The target was a bacterial DUF5615 domain-containing protein.

Target sequence: MKKILLDENLPKQLKRYFSAKFEVTSVPDLGWQSKKNGELLTALDEAGIDYLLTADKNLRYQQNLEKFNVKIIVLLTFDNRLKNLIAKINEIENKIKEANKSDKIIEIDLRRK

Starting antibody Fv, with VH and VL each numbered sequentially: VH: EVQLVQSGAEVKKPGASVKVSCKASGYSFDDDEMYWVRQAPGQGLEWIGEIFAAVSFTNFNEKFKSRATLTVDTSTSTAYLELSSLRSEDTAVYYCARIQSTDYWGQGTLVTVSS VL: DIQMTQSPSSLSASVGDRVTITCKASQNVYKDLAWFQQKPGKAPKGLIRSISTLDSGVPSRFSGSGSGTDFTLTISSLQPEDFATYYCQQSNSNPVTFGQGTKVEIK

Predicted structure:
Amino acid sequence: MKKILLDENLPKQLKRYFSAKFEVTSVPDLGWQSKKNGELLTALDEAGIDYLLTADKNLRYQQNLEKFNVKIIVLLTFDNRLKNLIAKINEIENKIKEANKSDKIIEIDLRRK
Amino acid sequence: EVQLVQSGAEVKKPGASVKVSCKASGYSFDDDEMYWVRQAPGQGLEWIGEIFAAVSFTNFNEKFKSRATLTVDTSTSTAYLELSSLRSEDTAVYYCARIQSTDYWGQGTLVTVSS
Amino acid sequence: DIQMTQSPSSLSASVGDRVTITCKASQNVYKDLAWFQQKPGKAPKGLIRSISTLDSGVPSRFSGSGSGTDFTLTISSLQPEDFATYYCQQSNSNPVTFGQGTKVEIK
């Protein structure tokens, strides 16, 4: 079962809308809100998290991502309100499943209708 | 003031279906999940499923998935639970509830299934 | 399914008593733990969400604590209106599940 962590810029309620194929939690649930990007990546690997889901476009420029096993899923969206993300949940899951295993960064463009 | 008002009690025979309504007022129906929960006499609470009205997204307890349908009519701010192939163990009070920052519950709808 | 087990199943207490109710989850539910109060013939009422956050209008004598799998609801000084059944609920994983309930009765 693959593990997803929702970054704090996403509504944590989104975790219950993912299929049972994923174990999903959030940065606020773990109390990790104060962790900076490098510290967060280390914590993700130590916790065995497979994917970090975020709306923070700047994470894709983080250096030394190859050191970490976690993959970064960047959602490109006009807004990240819960209802808009739920409407796209199947697309998000499908793009995660289709991603190349060697990719460390996966961008999902939700701005299309 | 947020209110959830449910339809009245129902008496059904085994094998029939029931449709319980839940009319919401006093908040944006589109911005929240609606839970459906039941409570058999003298028993605890059991989650049936949920619907997010804005996108008609549903999520079910697997126990009910083949027999339950959750729908909304946003023009009347009304959510519906339909449960088919009723059995005597489906006798319960059925509640609708919203789960956001302040939870609200309907008054409950007693459904009695008996021969 | 995540099982939620409450202890005790019932208790008797007097007005002014401190009451504690425990809830154990069969798996880690992180912070997705809520407490509800239910009086006979009434719908449940939310008391606490996210382990320790009081719902609007809930008296400060109610508090929640715990982490992971072990959680506690505390009523610091029981009032006449607090005689009810209390339920914990997890919403971390589907299906959403409730504890079996704890009935608080007048001694």
């Amino acid at each position: 079962m693959k593990k997803i962590l929702l970054d704090e810029n996403l509504p944590k309620q989104l975790k219950r809308y993912f299929s049972a194929k994923f174990e999903v939690t959030s940065v606020p649930d773990l109390g990790w809100q104060s962790k900076k990007n490098g510290e967060l990546l280390t914590a993700l690997d130590e916790a065995g998290i497979d994917y970090l889901l975020t709306a923070d476009k700047n994470l894709r420029y983080q250096q030394n991502l190859e050191k970490f096993n976690v993959k970064i899923i960047v959602l490109l969206t006009f807004d990240n309100r819960l209802k808009n993300l739920i409407a796209k949940i199947n697309e998000i899951e499908n793009k995660i499943k289709e991603a190349n295993k060697s990719d460390k960064i996966i961008e999902i463009d939700l701005r299309r209708k | 003031e947020v209110q959830l008002v449910q339809s009245g009690a129902e008496v059904k025979k085994p094998g029939a279906s029931v449709k319980v309504s839940c009319k919401a007022s006093g908040y944006s129906f589109d911005d929240d999940e609606m839970y459906w929960v039941r409570q058999a006499p003298g028993q605890g609470l059991e989650w049936i499923g949920e619907i997010f009205a804005a996108v008609s997204f549903t999520n079910f307890n697997e126990k009910f998935k083949s027999r339950a349908t959750l729908t909304v009519d946003t023009s009347t701010s009304t959510a519906y639970l339909e449960l088919s192939s009723l059995r005597s163990e489906d006798t319960a009070v059925y509640y609708c509830a919203r789960i956001q920052s302040t939870d609200y519950w309907g008054q409950g709808t007693l459904v009695t299934v008996s021969s | 399914d995540i099982q939620m087990t409450q202890s005790p199943s019932s208790l008797s207490a007097s007005v002014g008593d401190r009451v504690t109710i425990t809830c154990k989850a069969s798996q880690n539910v992180y912070k997705d733990l809520a407490w509800f109060q239910q009086k006979p013939g009434k719908a449940p009422k939310g008391l606490i969400r996210s382990i320790s956050t009081l719902d609007s209008g809930v008296p400060s004598r109610f508090s929640g604590s715990g982490s992971g799998t072990d959680f506690t609801l505390t009523i610091s000084s029981l009032q006449p209106e607090d005689f009810a059944t209390y339920y914990c609920q997890q919403s971390n994983s589907n299906p959403v599940t409730f504890g079996q309930g704890t009935k608080v009765e007048i001694k």

All structures here were computed, and every change in binding reflects how a structure prediction model judged the variant's interface, not a measurement.

The first design carried VH V55I and was predicted to bind better than the starting antibody. In CDR-H2, VH Val55 had rested against target Ile86. Isoleucine kept that contact and also reached Ala87, so its extra carbon probably covered more of this nonpolar helical surface. Nearby, VH Glu50 gained a hydrogen bond to target Tyr17, while VH Glu33 lost its bonds to Arg16 and Tyr17. This design became the incumbent, the best so far and the base for further swaps.

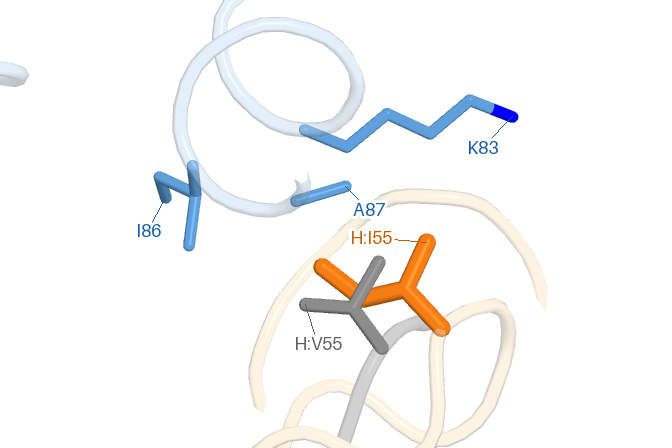
VH V55I beside target Lys83, Ile86 and Ala87, with the old side chain in gray, the new one in orange and target residues in blue. Throughout, dashed lines are the polar contacts of just the one model drawn; the text goes by what most predictions agree on, which may be fewer bonds.

VL D32E/V96F came out behind the incumbent in the prediction. In CDR-L1, VL Glu32 kept the aspartate's salt bridges to target Lys12 and Lys15, and in CDR-L3, VL Phe96 touched target Arg16 as valine had. However, Arg16 lost its salt bridge to VH Glu50 and its hydrogen bonds to VL Asn94. The bulky ring may have disturbed the arginine's surroundings, though the swaps were not tested separately.

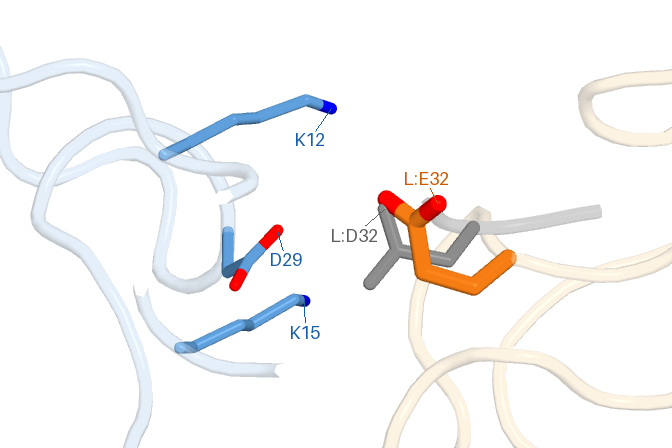
VL D32E with target Lys12, Lys15 and Asp29.

With VH D31Y/F52Q, the predicted effect was strongly negative, and the model could not place the antibody reliably. VH Asp31 in CDR-H1 had formed salt bridges with target Arg81 and Lys83, while VH Phe52 in CDR-H2 had lain against target Tyr17 and Ile86. The swaps removed both a complementary charge and a hydrophobic ring, and either loss could have mattered.

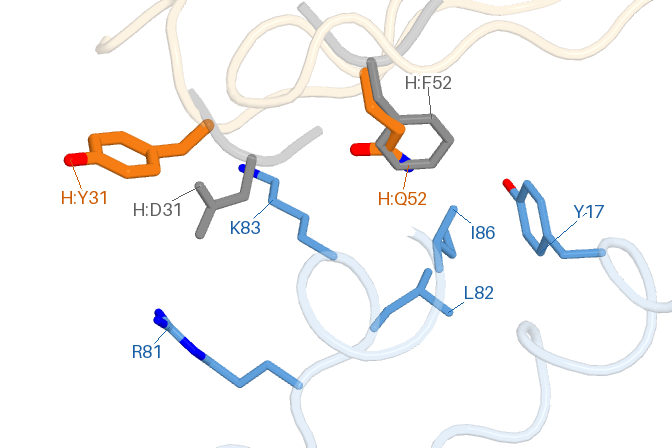
VH D31Y/F52Q with target Tyr17, Arg81, Leu82, Lys83 and Ile86.

The design with VL D32W/N94Y scored far below the incumbent. No dependable binding arrangement emerged, so only the old contacts offered clues. VL Asp32 had paired with target Lys12 and Lys15, and VL Asn94 in CDR-L3 had hydrogen bonded to the backbone and side chain of target Arg16. Large aromatics were plausibly poor substitutes for these compact polar groups.

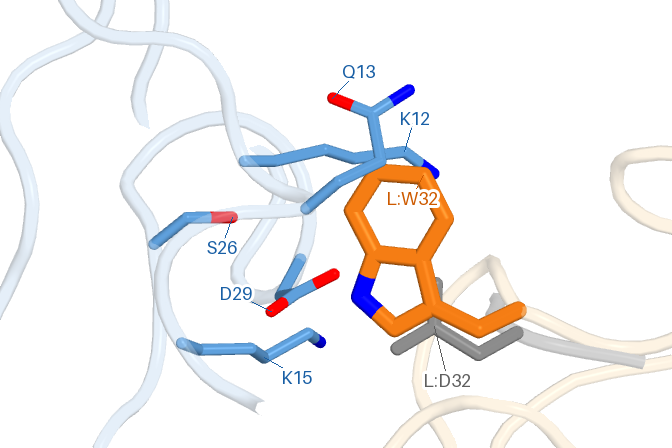
VL D32W, laid onto the earlier design's pose, with target Lys12, Gln13, Lys15, Ser26 and Asp29.

VL Y30V/N94D was less likely to bind, by the model. VL Tyr30 in CDR-L1 had stretched across target Thr25, Asp29 and Leu30, whereas valine reached only Asp29. VL Asp94 made a salt bridge with target Arg16, but the asparagine's hydrogen bonds disappeared, as did the contact from VL Val96. The new charge pair apparently did not make up for the combined losses.

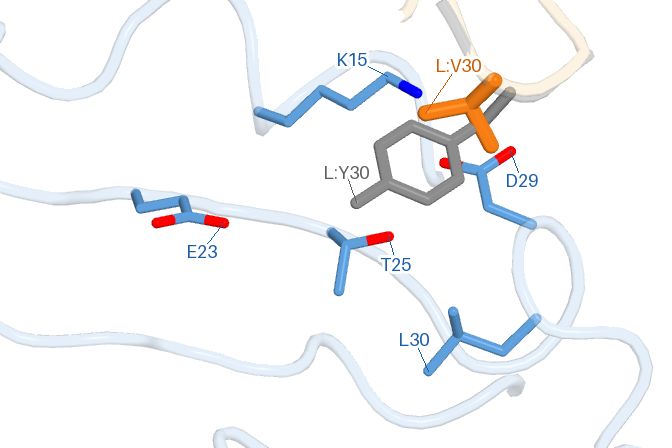
VL Y30V with target Lys15, Glu23, Thr25, Asp29 and Leu30.

Combining VH F52Y with VL N94Q gave a design predicted to bind much worse, with no trustworthy model of the complex. Both swaps were chemically conservative. Still, tyrosine added a hydroxyl to the ring that had met target Tyr17 and Ile86, and glutamine lengthened the side chain that had bonded to target Arg16. One or both sites may have demanded a close fit.

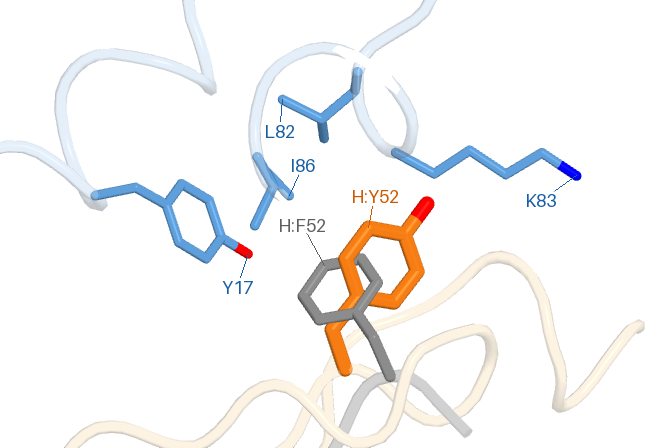
VH F52Y with target Tyr17, Leu82, Lys83 and Ile86.

The single swap VL S91G fell far behind in the prediction and left the antibody's placement uncertain. VL Ser91 had hydrogen bonded to target Arg16 through its own backbone. Glycine retains those backbone atoms, so the contact alone did not explain the result. Its greater flexibility may have unsettled CDR-L3.

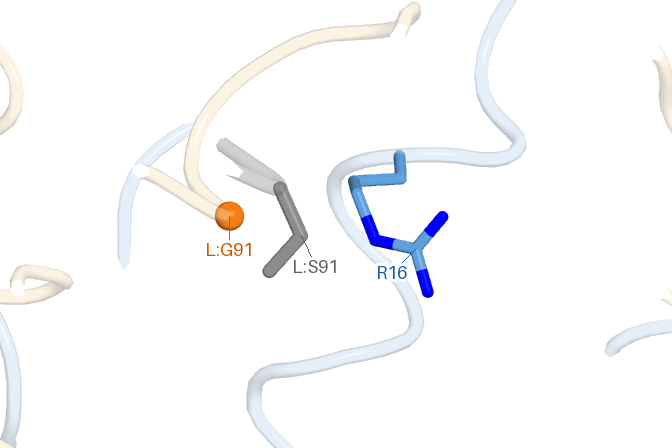
VL S91G beside target Arg16.

For VL Y30L/N92E, the predicted effect was large and negative, and no convincing complex formed. Leucine replaced the ring that had covered target Thr25, Asp29 and Leu30. In CDR-L3, VL Asn92 had hydrogen bonded to target Lys15. A glutamate might have been expected to suit a lysine, but it also added length and charge to a region that already held acidic residues. The blame could not be divided between the swaps.

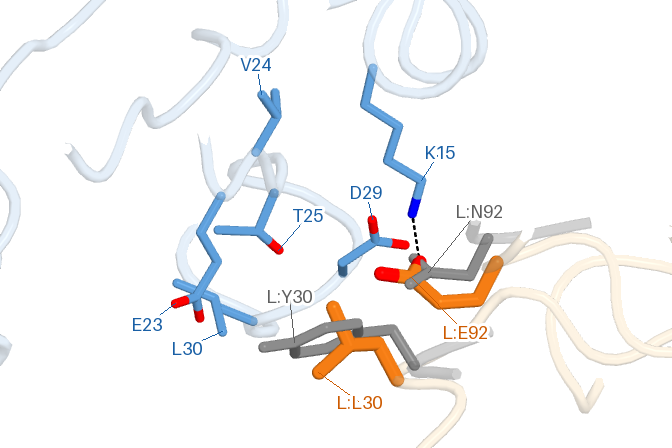
VL Y30L/N92E with target Lys15, Glu23, Val24, Thr25, Asp29 and Leu30.

VL S93R/N94R was much less likely to bind, according to the model, which found no reliable way to dock it. VL Ser93 had only grazed target Arg16, while VL Asn94 had been its hydrogen-bonding partner. Long, positive side chains next to that arginine probably brought repulsion and crowding.

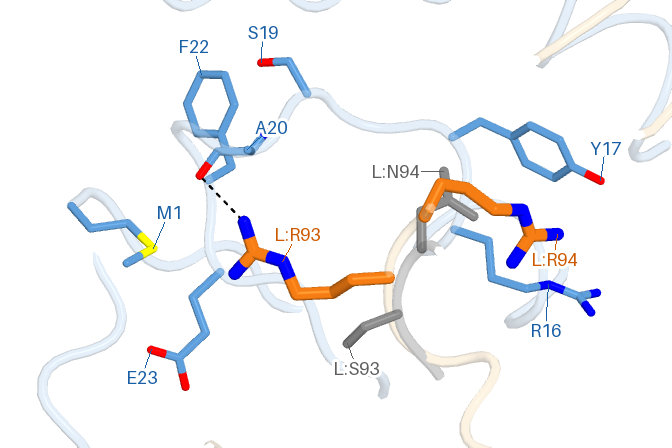
VL S93R/N94R with target Met1, Arg16, Tyr17, Ser19, Ala20, Phe22 and Glu23.

VH E50R scored below the incumbent. In CDR-H2, VH Glu50 had made a salt bridge with target Arg16 and a hydrogen bond to Tyr17. The new arginine instead pressed its positive charge close to Arg16, which also lost its side-chain hydrogen bonds with VH Tyr35 and VL Asn94. Contacts gained elsewhere, including VH Phe57 with target Ile89, did not compensate. As a lone swap, this was direct evidence that the model preferred the acid here.

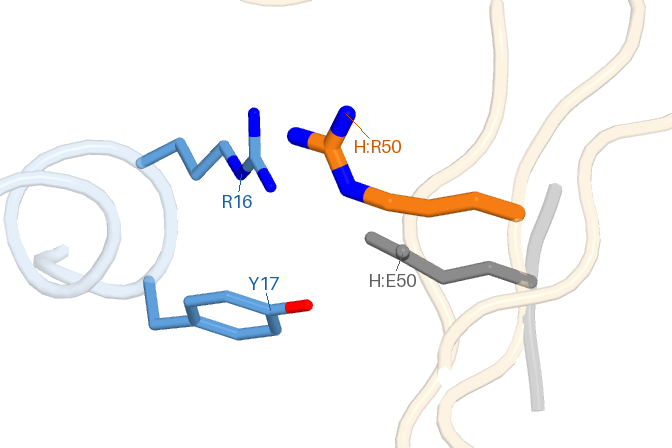
VH E50R with target Arg16 and Tyr17.

The prediction put VH F52E with VL Y30K far behind, without settling on a binding position. Each swap exchanged an aromatic ring for a charge. VH Glu52 would have faced target Tyr17 and Ile86, where burying a carboxylate is likely to be costly. VL Lys30 could in principle have paired with target Asp29, but it gave up tyrosine's broad surface and lay near target Lys15.

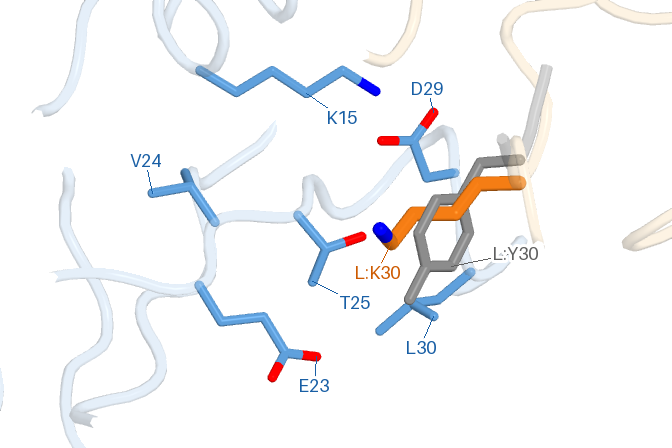
VL Y30K with target Lys15, Glu23, Val24, Thr25, Asp29 and Leu30.

VH Y35W with VL V96I came out ahead in the prediction. In CDR-H1, VH Tyr35 had hydrogen bonded to target Arg16, whereas tryptophan made no consistent target contact. VL Ile96 lay against Arg16 as valine had. The contacts did not explain the gain, although the slightly larger isoleucine may have fitted the arginine more snugly. Both swaps were carried into the new incumbent.

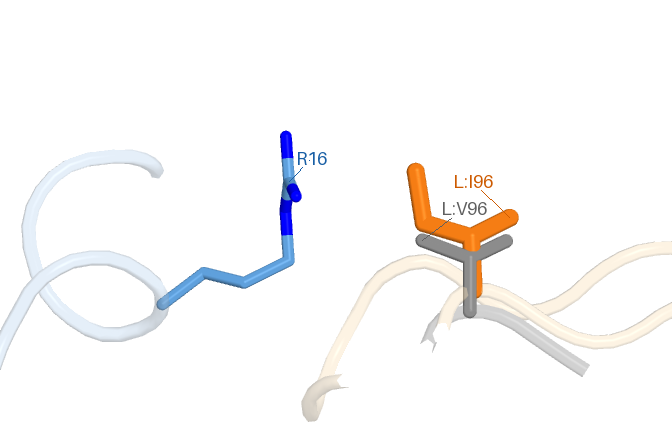
VL V96I beside target Arg16.

The design with VH E33Q/A54S was predicted to bind better than that incumbent. VH Glu33 in CDR-H1, which had regained its salt bridge to target Arg16, became a glutamine that only brushed Arg16 and Tyr17. In CDR-H2, VH Ala54 had lacked a lasting contact, but serine hydrogen bonded to target Lys83. That lysine also gained a bond to the backbone of VH Asp30 and lost its salt bridge to VH Asp31. The new bonds around Lys83 may have helped, but neither swap was isolated. Both were kept, making this the incumbent.

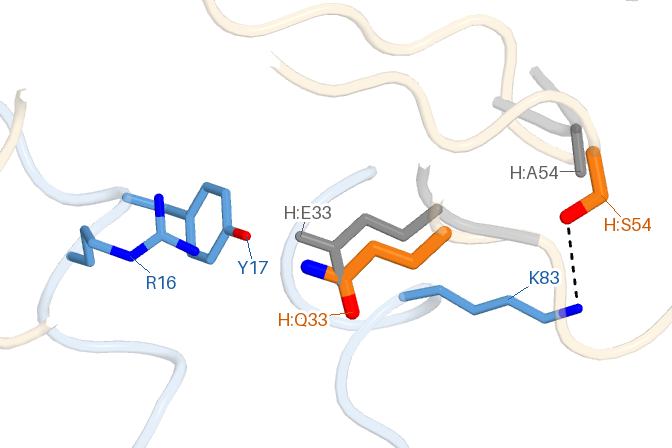
VH E33Q/A54S with target Arg16, Tyr17 and Lys83.

The reversion VH W35Y scored about level with the incumbent. Tryptophan had made no regular target contact, and the restored tyrosine only skimmed target Arg16. Either ring therefore served in this background, which suggested that the earlier paired gain owed more to VL V96I. VH Trp35 stayed.

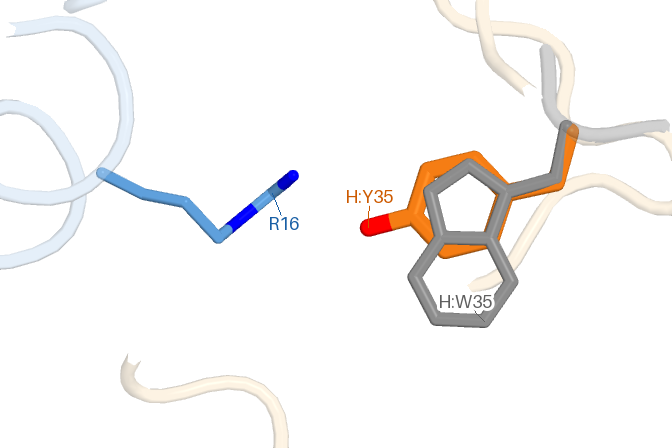
VH W35Y beside target Arg16.

VL D32N/I96Q had a negative predicted effect. Neutral VL Asn32 held only a hydrogen bond to target Lys12 in place of the salt bridges to Lys12 and Lys15, and polar VL Gln96 made little contact with target Arg16. The arginine gained a bond to the backbone of VL Ser91 but lost its salt bridge to VH Glu50 and its side-chain bond to VL Asn94. Weaker charge pairing and looser packing could both have contributed.

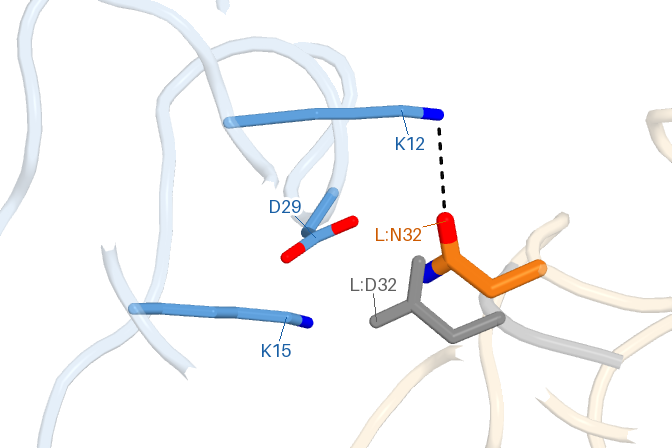
VL D32N with target Lys12, Lys15 and Asp29.

VH D103A with VL Y30F left predicted binding essentially unchanged. VH position 103 in CDR-H3 did not engage the target steadily with either side chain. VL Phe30 met target Thr25 and Asp29 just as tyrosine had in the incumbent, suggesting that the ring mattered more than its hydroxyl. Neither swap was adopted.

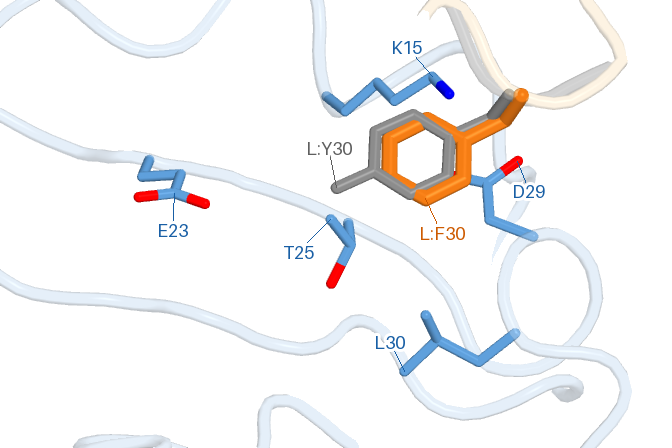
VL Y30F with target Lys15, Glu23, Thr25, Asp29 and Leu30.

By the model, VL D32E/N94T was about as likely to bind as the incumbent. VL Glu32 retained the salt bridge to target Lys12 but not to Lys15. VL Thr94 touched target Arg16 without the asparagine's hydrogen bonds. Arg16 also lost its contacts with VH Glu50 and VL Ile96, yet gained hydrogen bonds to VL Ser91, which perhaps compensated. VL Asn94 was thus replaceable in this setting, but the incumbent remained.

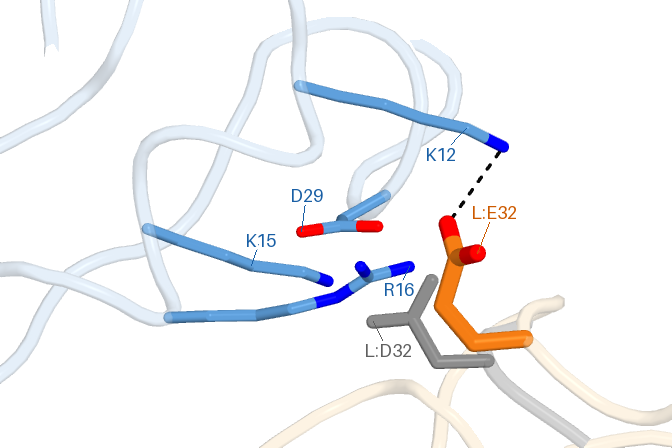
VL D32E with target Lys12, Lys15, Arg16 and Asp29.

VL Y30I/S91Y was predicted to bind worse than the incumbent. VL Ile30 kept the contact with target Asp29 but lost Thr25. VL Tyr91 made only glancing contact with target Arg16, like the serine before it, and VL Asn92 lost its hydrogen bond to target Lys15. Reduced coverage at position 30, a disturbed CDR-L3, or both may have been responsible.

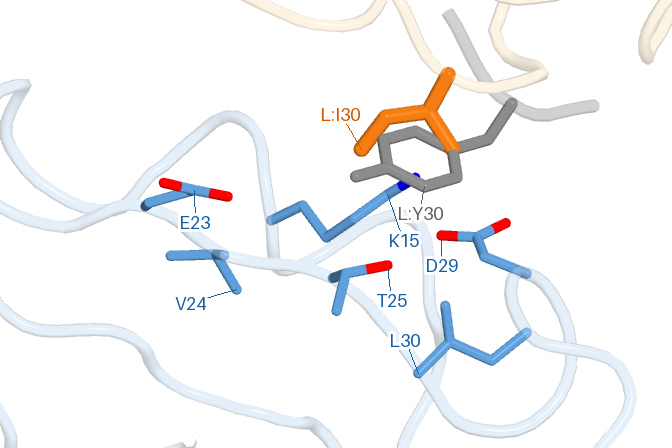
VL Y30I with target Lys15, Glu23, Val24, Thr25, Asp29 and Leu30.

The best design overall therefore carried VH E33Q/Y35W/A54S/V55I and VL V96I. It was predicted to bind far better than the starting antibody, with moderate confidence in the modelled interface.

Final sequence: VH: EVQLVQSGAEVKKPGASVKVSCKASGYSFDDDQMWWVRQAPGQGLEWIGEIFASISFTNFNEKFKSRATLTVDTSTSTAYLELSSLRSEDTAVYYCARIQSTDYWGQGTLVTVSS VL: DIQMTQSPSSLSASVGDRVTITCKASQNVYKDLAWFQQKPGKAPKGLIRSISTLDSGVPSRFSGSGSGTDFTLTISSLQPEDFATYYCQQSNSNPITFGQGTKVEIK

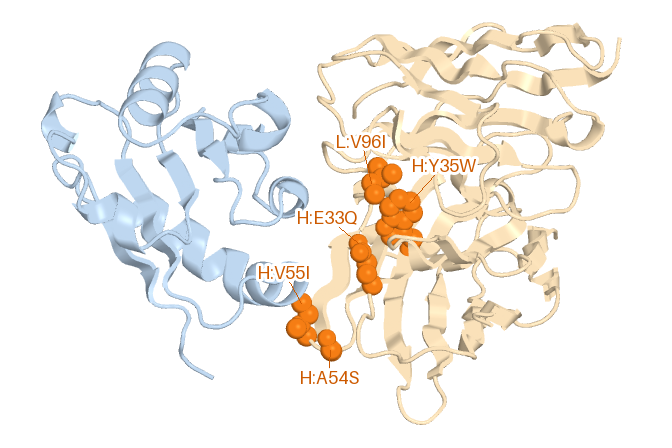
The whole final complex, with the target in pale blue, the binder in pale orange and side chains that differ from the start as orange spheres.

Against this target, the predictions favored a binder that surrounded Arg16 with complementary groups: an acid at VH 50, a compact polar residue such as asparagine or threonine at VL 94, serine at VL 91 and a modest aliphatic side chain, preferably isoleucine, at VL 96. The target's Tyr17, Ile86 and Ala87 were best covered by hydrophobic CDR-H2 residues, namely VH Phe52, Ile55 and Phe57, with VH Ser54 offering a hydrogen bond to target Lys83. Target Lys12 and Lys15 were well matched by an acid at VL 32 and asparagine at VL 92, and target Thr25 and Asp29 by an aromatic ring at VL 30.

The predictions disfavored positive charge beside target Arg16 and glycine at VL 91. Designs also fell behind when they replaced VH Phe52, removed the ring at VL 30 or the charge at VL 32, or put bulky residues into CDR-L3, although those lessons came from paired swaps and were less certain. The swaps retained near the target mostly added just a methyl or hydroxyl group, or neutralized a charge, while leaving the main contacts in place.